A glutamate projects from a helix of the target, an alphaproteobacterial MmcQ/YjbR family DNA-binding protein, beside a patch of leucine and valine. Our binder is a nanobody. All structures and binding outcomes here are computed, not measured.

Target: MATLEDLRRLSLALPGAHEVAYKGDPWFNVGKKTFALFTDGRAIMKLDRGRQELLFEVRPQTFARCKVATVHWSWVELDHLDEAELGELVLEAWSQIVPKKVSRPFLGR

Starting binder: DVQLVESGGGLVQAGGSLRLSCAASGFTFSSKAMYWGRQAPGKGREWVSGISSSGSYTYYASSVKGRFTISRDNAKNTLYLQMNNLKPEDTALYYCATKRKGKPLGDGGGAYWGQGTQVTVSS

Computed backbone of the complex, before any changes:
């Protein structure tokens, strides 16, 4: 079962990633952009729309649409994941906000 | 009318492989996420794998991850499931599905389904 500490460790291992506190909650950023955060016992992650579309349908108890204006975010129940799956999601979320030249070596493209 | 026709099932020994196909018609295949589900005797339906409309993102249930590969050919309106290292617990009726507009996929009640193709894995 994955935890906030797993989310923190996996997030901070990625190039440029750092943690900031916002209203007492940990937010994981590259520069001024956020790719993941933890609030009210749940994670919010910036996942690709294609992955969200699948996960909201097949794992709705774990992944739910987070309604934020124009930004595609997902509520994520961390304790429903193993560490390997969390690592994949964190990598995807981070890749959404960094230049492709930075992310490409990590995505195998 | 939406039609989904599965093929490629059969009897196979444990450790073997099968490739399932699903021919789709009656909708714009390239605009829809597609799914494979299965139902074993005496069990409820479960989602096995899914693939986004473009094919760029895939989903696998933990029980099949690393053994099954979903793919699609949008030019041929065909969905595939490559099943490797098959186990007796993979024995089930396999069906392809797509979501009905405006309904959640759920356990399958919000989906169009094919008739299914039987996969039987002997030990």
């Amino acid at each position: 079962m994955a935890t906030l500490e797993d989310l923190r460790r996996l997030s901070l291992a990625l190039p440029g990633a750092h943690e900031v506190a916002y209203k007492g909650d940990p937010w994981f950023n590259v520069g001024k952009k956020t790719f993941a955060l933890f609030t009210d016992g749940r994670a919010i992650m910036k996942l690709d729309r294609g992955r969200q579309e699948l996960l909201f349908e097949v794992r709705p108890q774990t992944f739910a649409r987070c309604k934020v204006a124009t930004v595609h975010w997902s509520w994520v129940e961390l304790d429903h994941l193993d560490e390997a799956e969390l690592g994949e999601l964190v990598l995807e979320a981070w890749s959404q906000i960094v230049p492709k030249k930075v992310s490409r070596p990590f995505l195998g493209r | 009318d939406v039609q989904l026709v599965e093929s490629g099932g059969g009897l196979v020994q444990a450790g073997g492989s099968l490739r399932l196909s699903c021919a789709a018609s009656g909708f714009t295949f390239s605009s829809k996420a597609m799914y494979w589900g299965r139902q074993a005797p005496g069990k409820g339906r479960e989602w096995v794998s899914g693939i986004s409309s473009s094919g760029s993102y895939t989903y696998y249930a933990s029980s099949v991850k690393g053994r099954f590969t979903i793919s699609r050919d949008n030019a041929k309106n065909t969905l595939y499931l490559q099943m490797n290292n098959l186990k007796p617990e993979d024995t089930a009726l396999y069906y392809c599905a797509t979501k009905r507009k405006g309904k959640p996929l759920g356990d399958g009640g919000g989906a169009y389904w094919g008739q299914g193709t039987q996969v039987t894995v002997s030990s």

Numbering runs sequentially along each chain, without an antibody scheme. Each round mutates the best design so far, the reference, which changes only when outperformed.

Round 1 combines p.Tyr35Arg and p.Gly106Ala. Binder Tyr35, in CDR1, rests against target Leu54 and Val58, while CDR3's Gly106 grazes target Glu57. In predicted standing, the pair falls far below the reference. No reliable pose emerges; arginine plausibly suits the hydrophobic patch poorly.

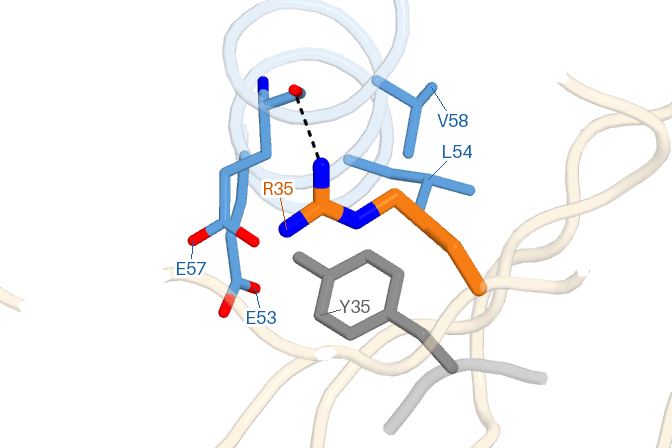
Mutation p.Tyr35Arg (old side chain gray, new orange) with target Leu54, Glu57 and Val58 (blue). Each close-up shows one of several predicted models, with close polar atoms joined by dashes; the description keeps to bonds found in a majority of the models.

Round 2 pairs p.Lys99Asn with p.Gly106Ala, both at CDR3 positions touching target Glu57. If these mutations are made, binding is expected to be poorer. The pose is uncertain, but removing a positive charge beside a carboxylate may be costly.

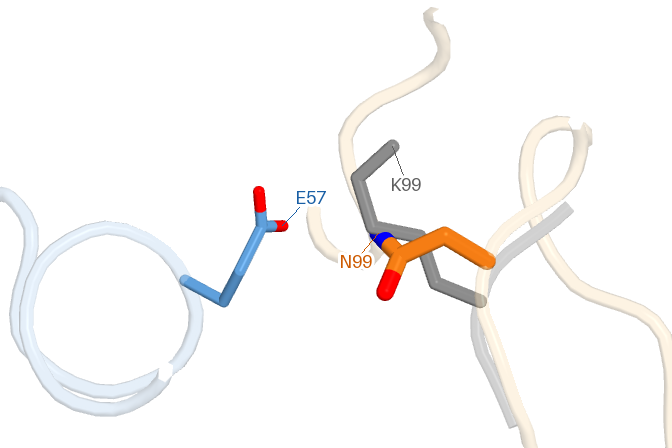
Mutation p.Lys99Asn with target Glu57.

Round 3 joins p.Lys99Asn to p.Ala33Ile, where CDR1's alanine brushes target Leu54. Carrying both, the binder is predicted to attach far less firmly. Without a dependable pose, crowding by isoleucine is only a guess.

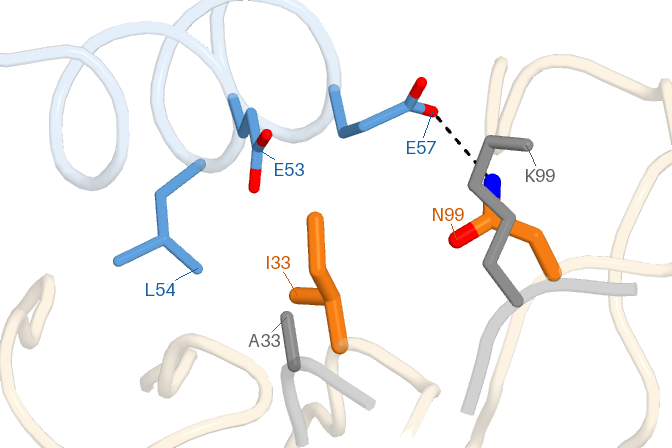
Mutations p.Ala33Ile and p.Lys99Asn with target Glu53, Leu54 and Glu57.

Round 4 introduces p.Tyr57Glu, p.Tyr59Ile and p.Leu105Val. CDR2's Tyr57 hydrogen-bonds to target Asp48 and covers target Gly50 and Arg51; binder Tyr59 meets target Leu55, Val58 and Arg59; binder Leu105's backbone bonds to target Glu57. The variant's modelled affinity is higher, and it becomes the reference. Binder Ile59 reaches target Leu54, Val105 adds a backbone-to-backbone bond with target Glu57, and binder Lys99 forms a salt bridge there. Binder Thr58's backbone bonds to target Arg51, and framework Lys65 meets target Glu88. Smaller side chains may seat the binder better, although its new glutamate lies near like-charged target Asp48.

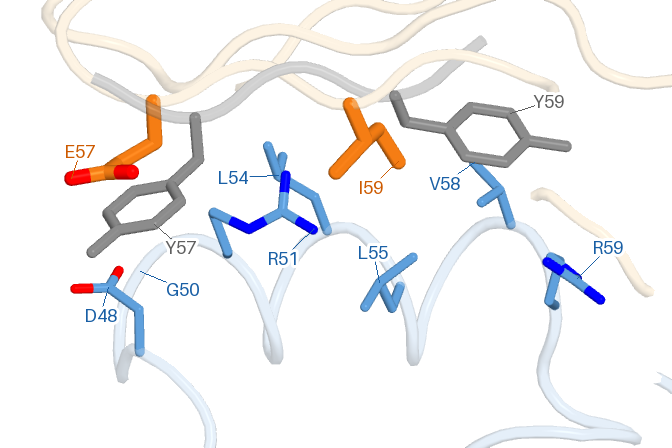
Mutations p.Tyr57Glu and p.Tyr59Ile with target Asp48, Arg51, Leu54 and Leu55.

Round 5 applies p.Glu57Tyr and p.Ile59Tyr, over target Arg51 and Leu54, plus p.Lys99Arg at the salt bridge. Computationally, this set underperforms the reference. Arginine keeps the bridge, but the pose shifts and binder Tyr59 contacts only target Val58, suggesting poorer coverage of the leucines.

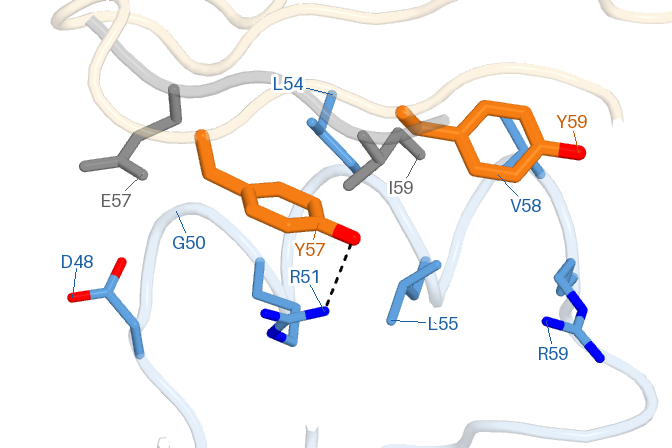
Mutations p.Glu57Tyr and p.Ile59Tyr with target Arg51, Leu54 and Val58.

Round 6 tries p.Ala33Ser, at the edge of target Leu54, and p.Ile59Tyr, on the hydrophobic patch. With these mutations, binding is expected to be much poorer. No convincing pose is available to explain why.

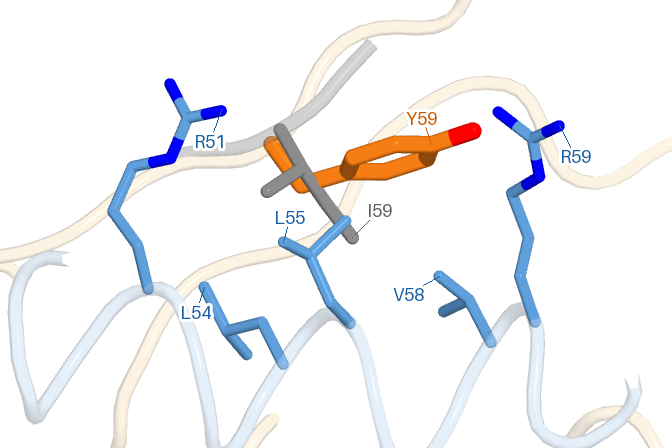
Mutation p.Ile59Tyr with target Leu54, Leu55 and Val58.

Round 7 brings p.Gly106Ala and p.Gly108Glu to CDR3. The first glycine shares a backbone hydrogen bond with target Glu57; the second has no lasting contact. So altered, the binder is predicted to attach more firmly, and becomes the reference. Its Ala106 keeps the bond and adds packing against target Val58 and Pro60. Since binder Glu108 stays unengaged, the added methyl is the likelier cause, though it is not tested alone.

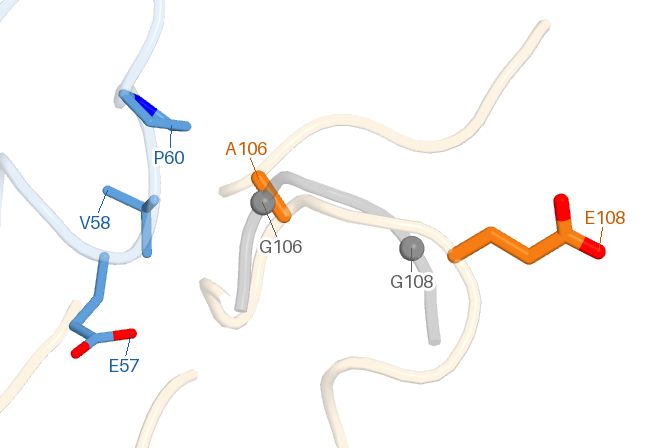
Mutations p.Gly106Ala and p.Gly108Glu with target Glu57, Val58 and Pro60.

Round 8 repeats p.Ala33Ser and p.Ile59Tyr around target Leu54, adding p.Val105Pro where the backbone bonds to target Glu57. Computed affinity is far lower. The pose is unresolved, but proline lacks an amide hydrogen and could disrupt that bonding.

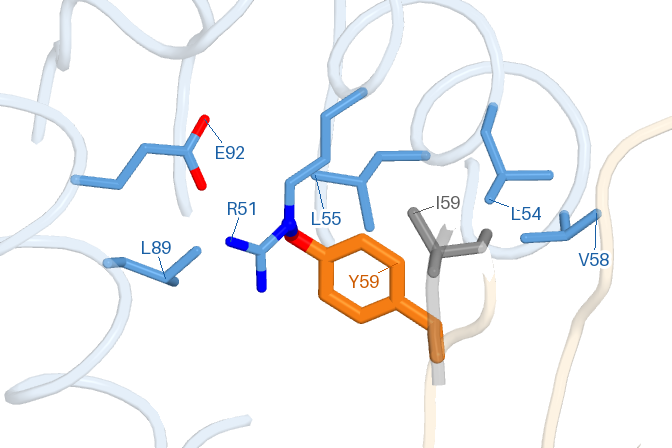
Mutation p.Ile59Tyr with target Arg51, Leu54 and Leu55.

Round 9 makes p.Val105Ser and p.Ala106Gly, at two residues hydrogen-bonded to target Glu57. The pair's predicted standing is far beneath the reference. Both positions disengage, and binder Pro104 loses target Glu57 and Pro60. Perhaps the loop becomes too flexible to hold its backbone in place.

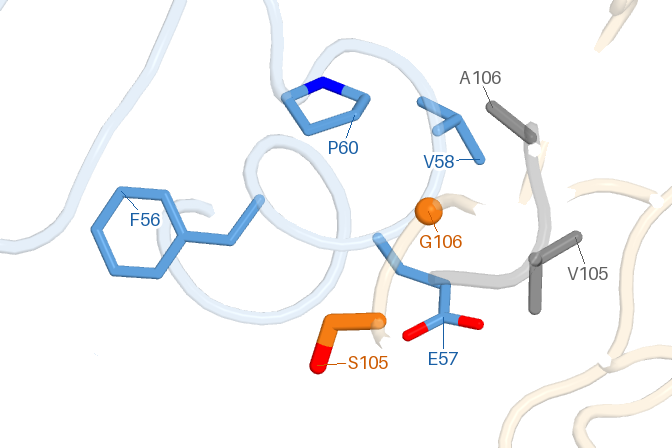
Mutations p.Val105Ser and p.Ala106Gly with target Glu57, Val58 and Pro60.

Round 10 combines p.Glu57Tyr and p.Ile59Tyr, both beside target Arg51, with p.Pro104Arg, whose proline lies against target Glu57 and Pro60. If all three are made, poorer binding is expected. The arginine merely skims the target, and binder Lys99's salt bridge disappears along with backbone bonds from Thr58 and Val105, suggesting that both loops are displaced.

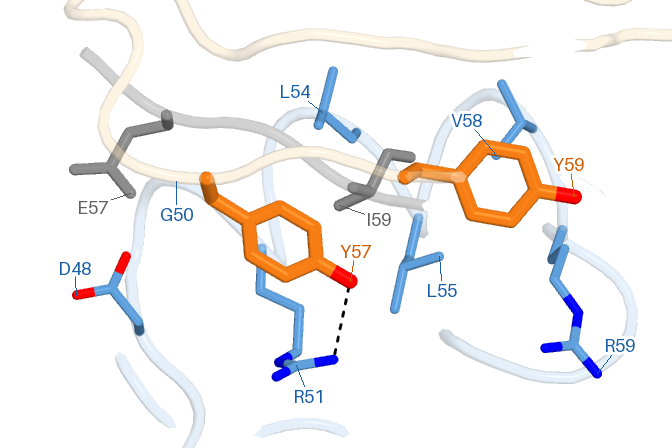
Mutations p.Glu57Tyr and p.Ile59Tyr with target Arg51, Leu55 and Val58.

Round 11 tests p.Glu57Trp and p.Thr58Glu. The old glutamate covers target Gly50 and Arg51, and the threonine's backbone bonds to that arginine. Carrying these, the binder is predicted to attach about as firmly as the reference. The packing and the bond persist, so neither seems to demand a particular side chain.

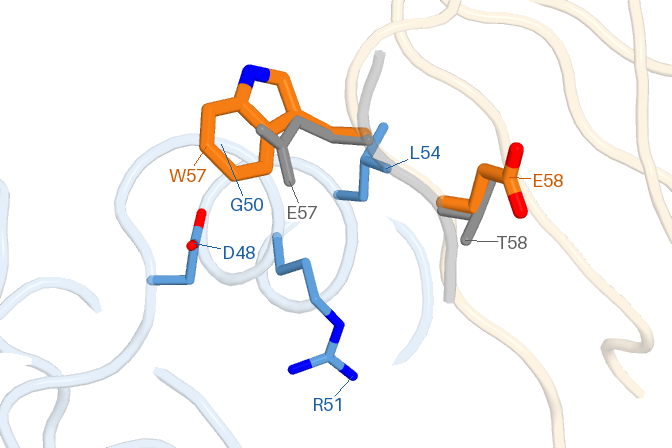
Mutations p.Glu57Trp and p.Thr58Glu with target Asp48, Gly50 and Arg51.

Round 12 couples p.Glu57Tyr, near target Asp48, with p.Ala106Ser, against target Val58 and Pro60. Modelled affinity is about the same. Tyrosine removes the like-charge pairing, while serine keeps the backbone bond but loses target Pro60. These effects may be small or may cancel.

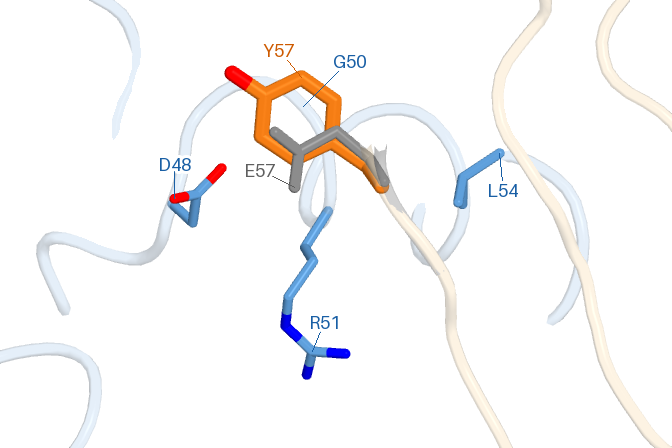
Mutation p.Glu57Tyr with target Asp48, Gly50 and Arg51.

Round 13 introduces p.Tyr35Val and p.Ser52Arg. The tyrosine spans target Leu54, Glu57 and Val58; the CDR2 serine just reaches that leucine. This set greatly underperforms the reference in prediction. Arginine meets target Gly50 and Leu54, but valine retains only target Val58, and binder Ala106 loses its backbone bond. Valine may be too short to replace the ring.

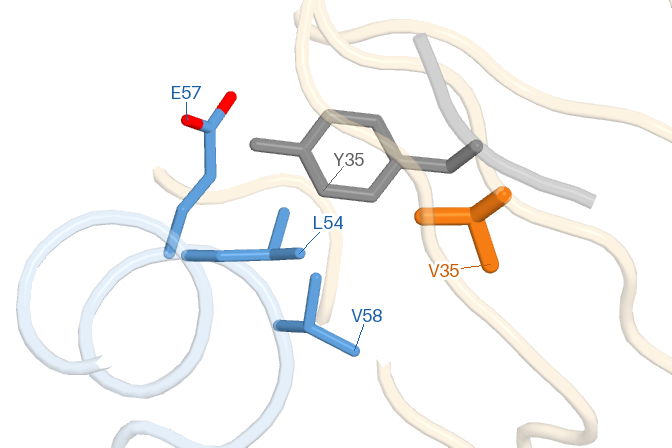
Mutation p.Tyr35Val with target Leu54, Glu57 and Val58.

Round 14 places p.Val105Lys and p.Ala106Trp in the segment bonded to target Glu57. With both made, binding is expected to be poorer. Lysine only grazes target Gln61, tryptophan finds no stable partner, and binder Lys99's salt bridge breaks. Such bulk probably does not fit against the helix end.

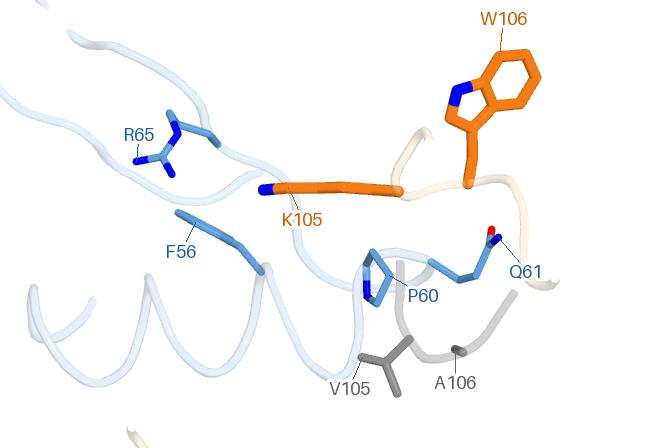
Mutations p.Val105Lys and p.Ala106Trp with target Pro60 and Gln61, the old binder overlaid on the new pose.

Round 15 applies p.Gly50Tyr, p.Ile59Thr and p.Lys103Glu. Binder Gly50 and Lys103 lightly touch target Leu54 and Glu57 respectively; the isoleucine contacts target Arg51, Leu54 and Leu55. This binder is predicted to attach far less firmly. With no trustworthy pose, crowding, lost hydrophobic contact and charge repulsion all remain possible.

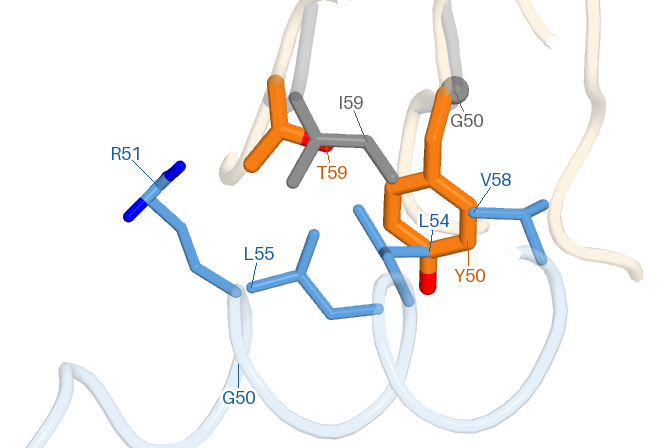
Mutations p.Gly50Tyr and p.Ile59Thr, overlaid on the earlier pose, with target Arg51, Leu54 and Leu55.

Round 16 makes p.Ile51Val and p.Ser52Thr, at CDR2 positions that scarcely reach target Leu54. Computed affinity is higher, and the variant becomes the reference. The valine stays peripheral, but the threonine settles against target Gly50 and Leu54, and binder Glu57 now contacts target Asp48. Threonine's extra methyl may fill a gap, though either mutation could contribute.

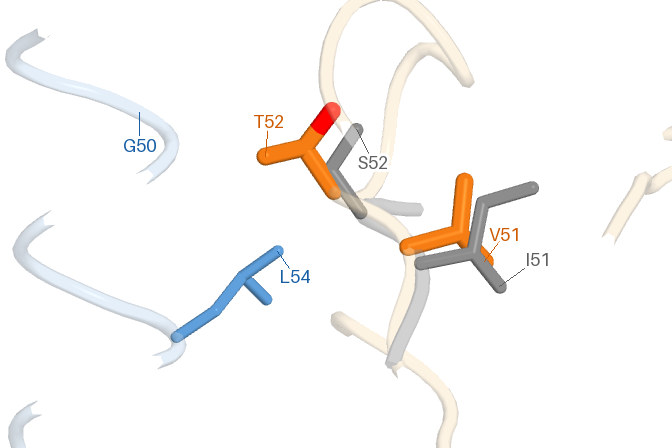
Mutations p.Ile51Val and p.Ser52Thr with target Gly50 and Leu54.

Round 17 tries p.Val51Arg, p.Glu57Lys and p.Ile59Asn, at positions facing the target from Asp48 to Leu55. In predicted standing, the set trails the reference badly. No credible pose results; polar replacements may be unwelcome beside the target's leucines.

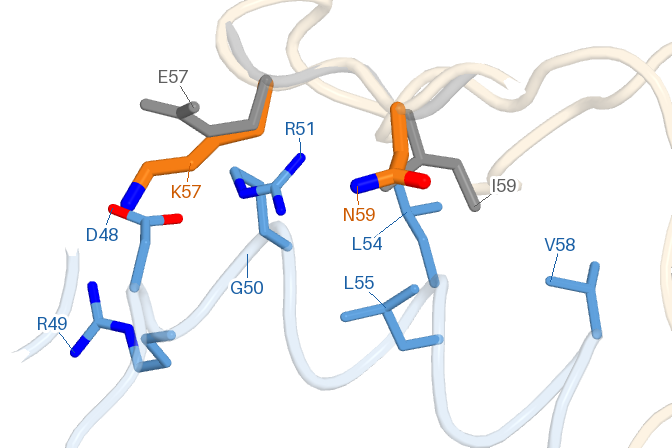
Mutations p.Glu57Lys and p.Ile59Asn, overlaid on the earlier pose, with target Asp48, Arg51 and Leu54.

Round 18 pairs p.Glu57Lys with p.Ile59Leu, replacing two residues that lean on target Arg51. If both are made, binding is expected to be much poorer. Neither retains that contact: lysine just brushes target Leu54, while leucine covers target Leu54, Leu55 and Val58. Repulsion between lysine and the arginine is plausible, as is a shape mismatch.

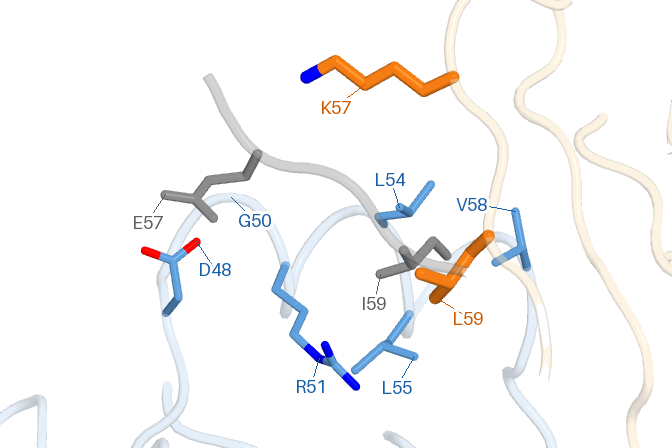
Mutations p.Glu57Lys and p.Ile59Leu with target Arg51, Leu54 and Val58.

Round 19 combines p.Tyr35Asp, on the hydrophobic patch, with p.Lys99Arg, at the salt bridge to target Glu57. Modelled affinity is far lower. The pose is undetermined, but aspartate would remove the ring and put negative charge near that glutamate.

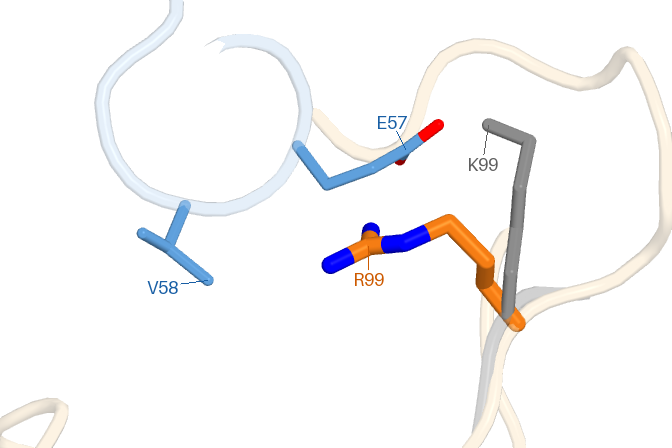
Mutation p.Lys99Arg, overlaid on the earlier pose, with target Glu57 and Val58.

The best design comes from round 16 and also carries the mutations of rounds 4 and 7. Its predicted binding far exceeds the starting binder's, and its interface is modelled with moderate confidence.

Final binder: DVQLVESGGGLVQAGGSLRLSCAASGFTFSSKAMYWGRQAPGKGREWVSGVTSSGSETIYASSVKGRFTISRDNAKNTLYLQMNNLKPEDTALYYCATKRKGKPVADEGGAYWGQGTQVTVSS

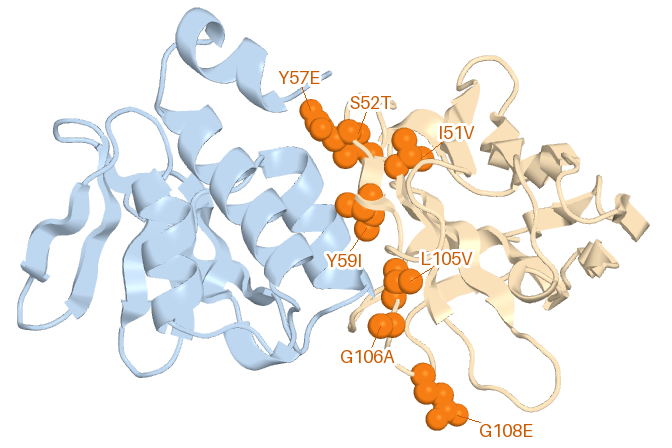
The final complex, target pale blue and binder pale orange, with side chains that differ from the start as orange spheres.

Against this target, the predictions favor covering its Leu54, Leu55 and Val58 while gripping its Glu57. The binder supplies the cover through aromatic Tyr35 and framework Trp47, with compact, beta-branched Ile59 and Thr52. It grips the glutamate through positive Lys99 and the backbones of Val105 and a small residue at 106, with Pro104 packed alongside. At the edges, binder Thr58's backbone bonds to target Arg51, and binder Lys65 pairs with target Glu88. Binder position 57 accepts glutamate or an aromatic ring.

Because mutations always come in groups, the cautions are inferences. The predictions disfavor designs that lose the binder's ring at 35, replace its Ile59 or Lys99, put lysine at its position 57, or make its 105–106 segment bulkier or looser.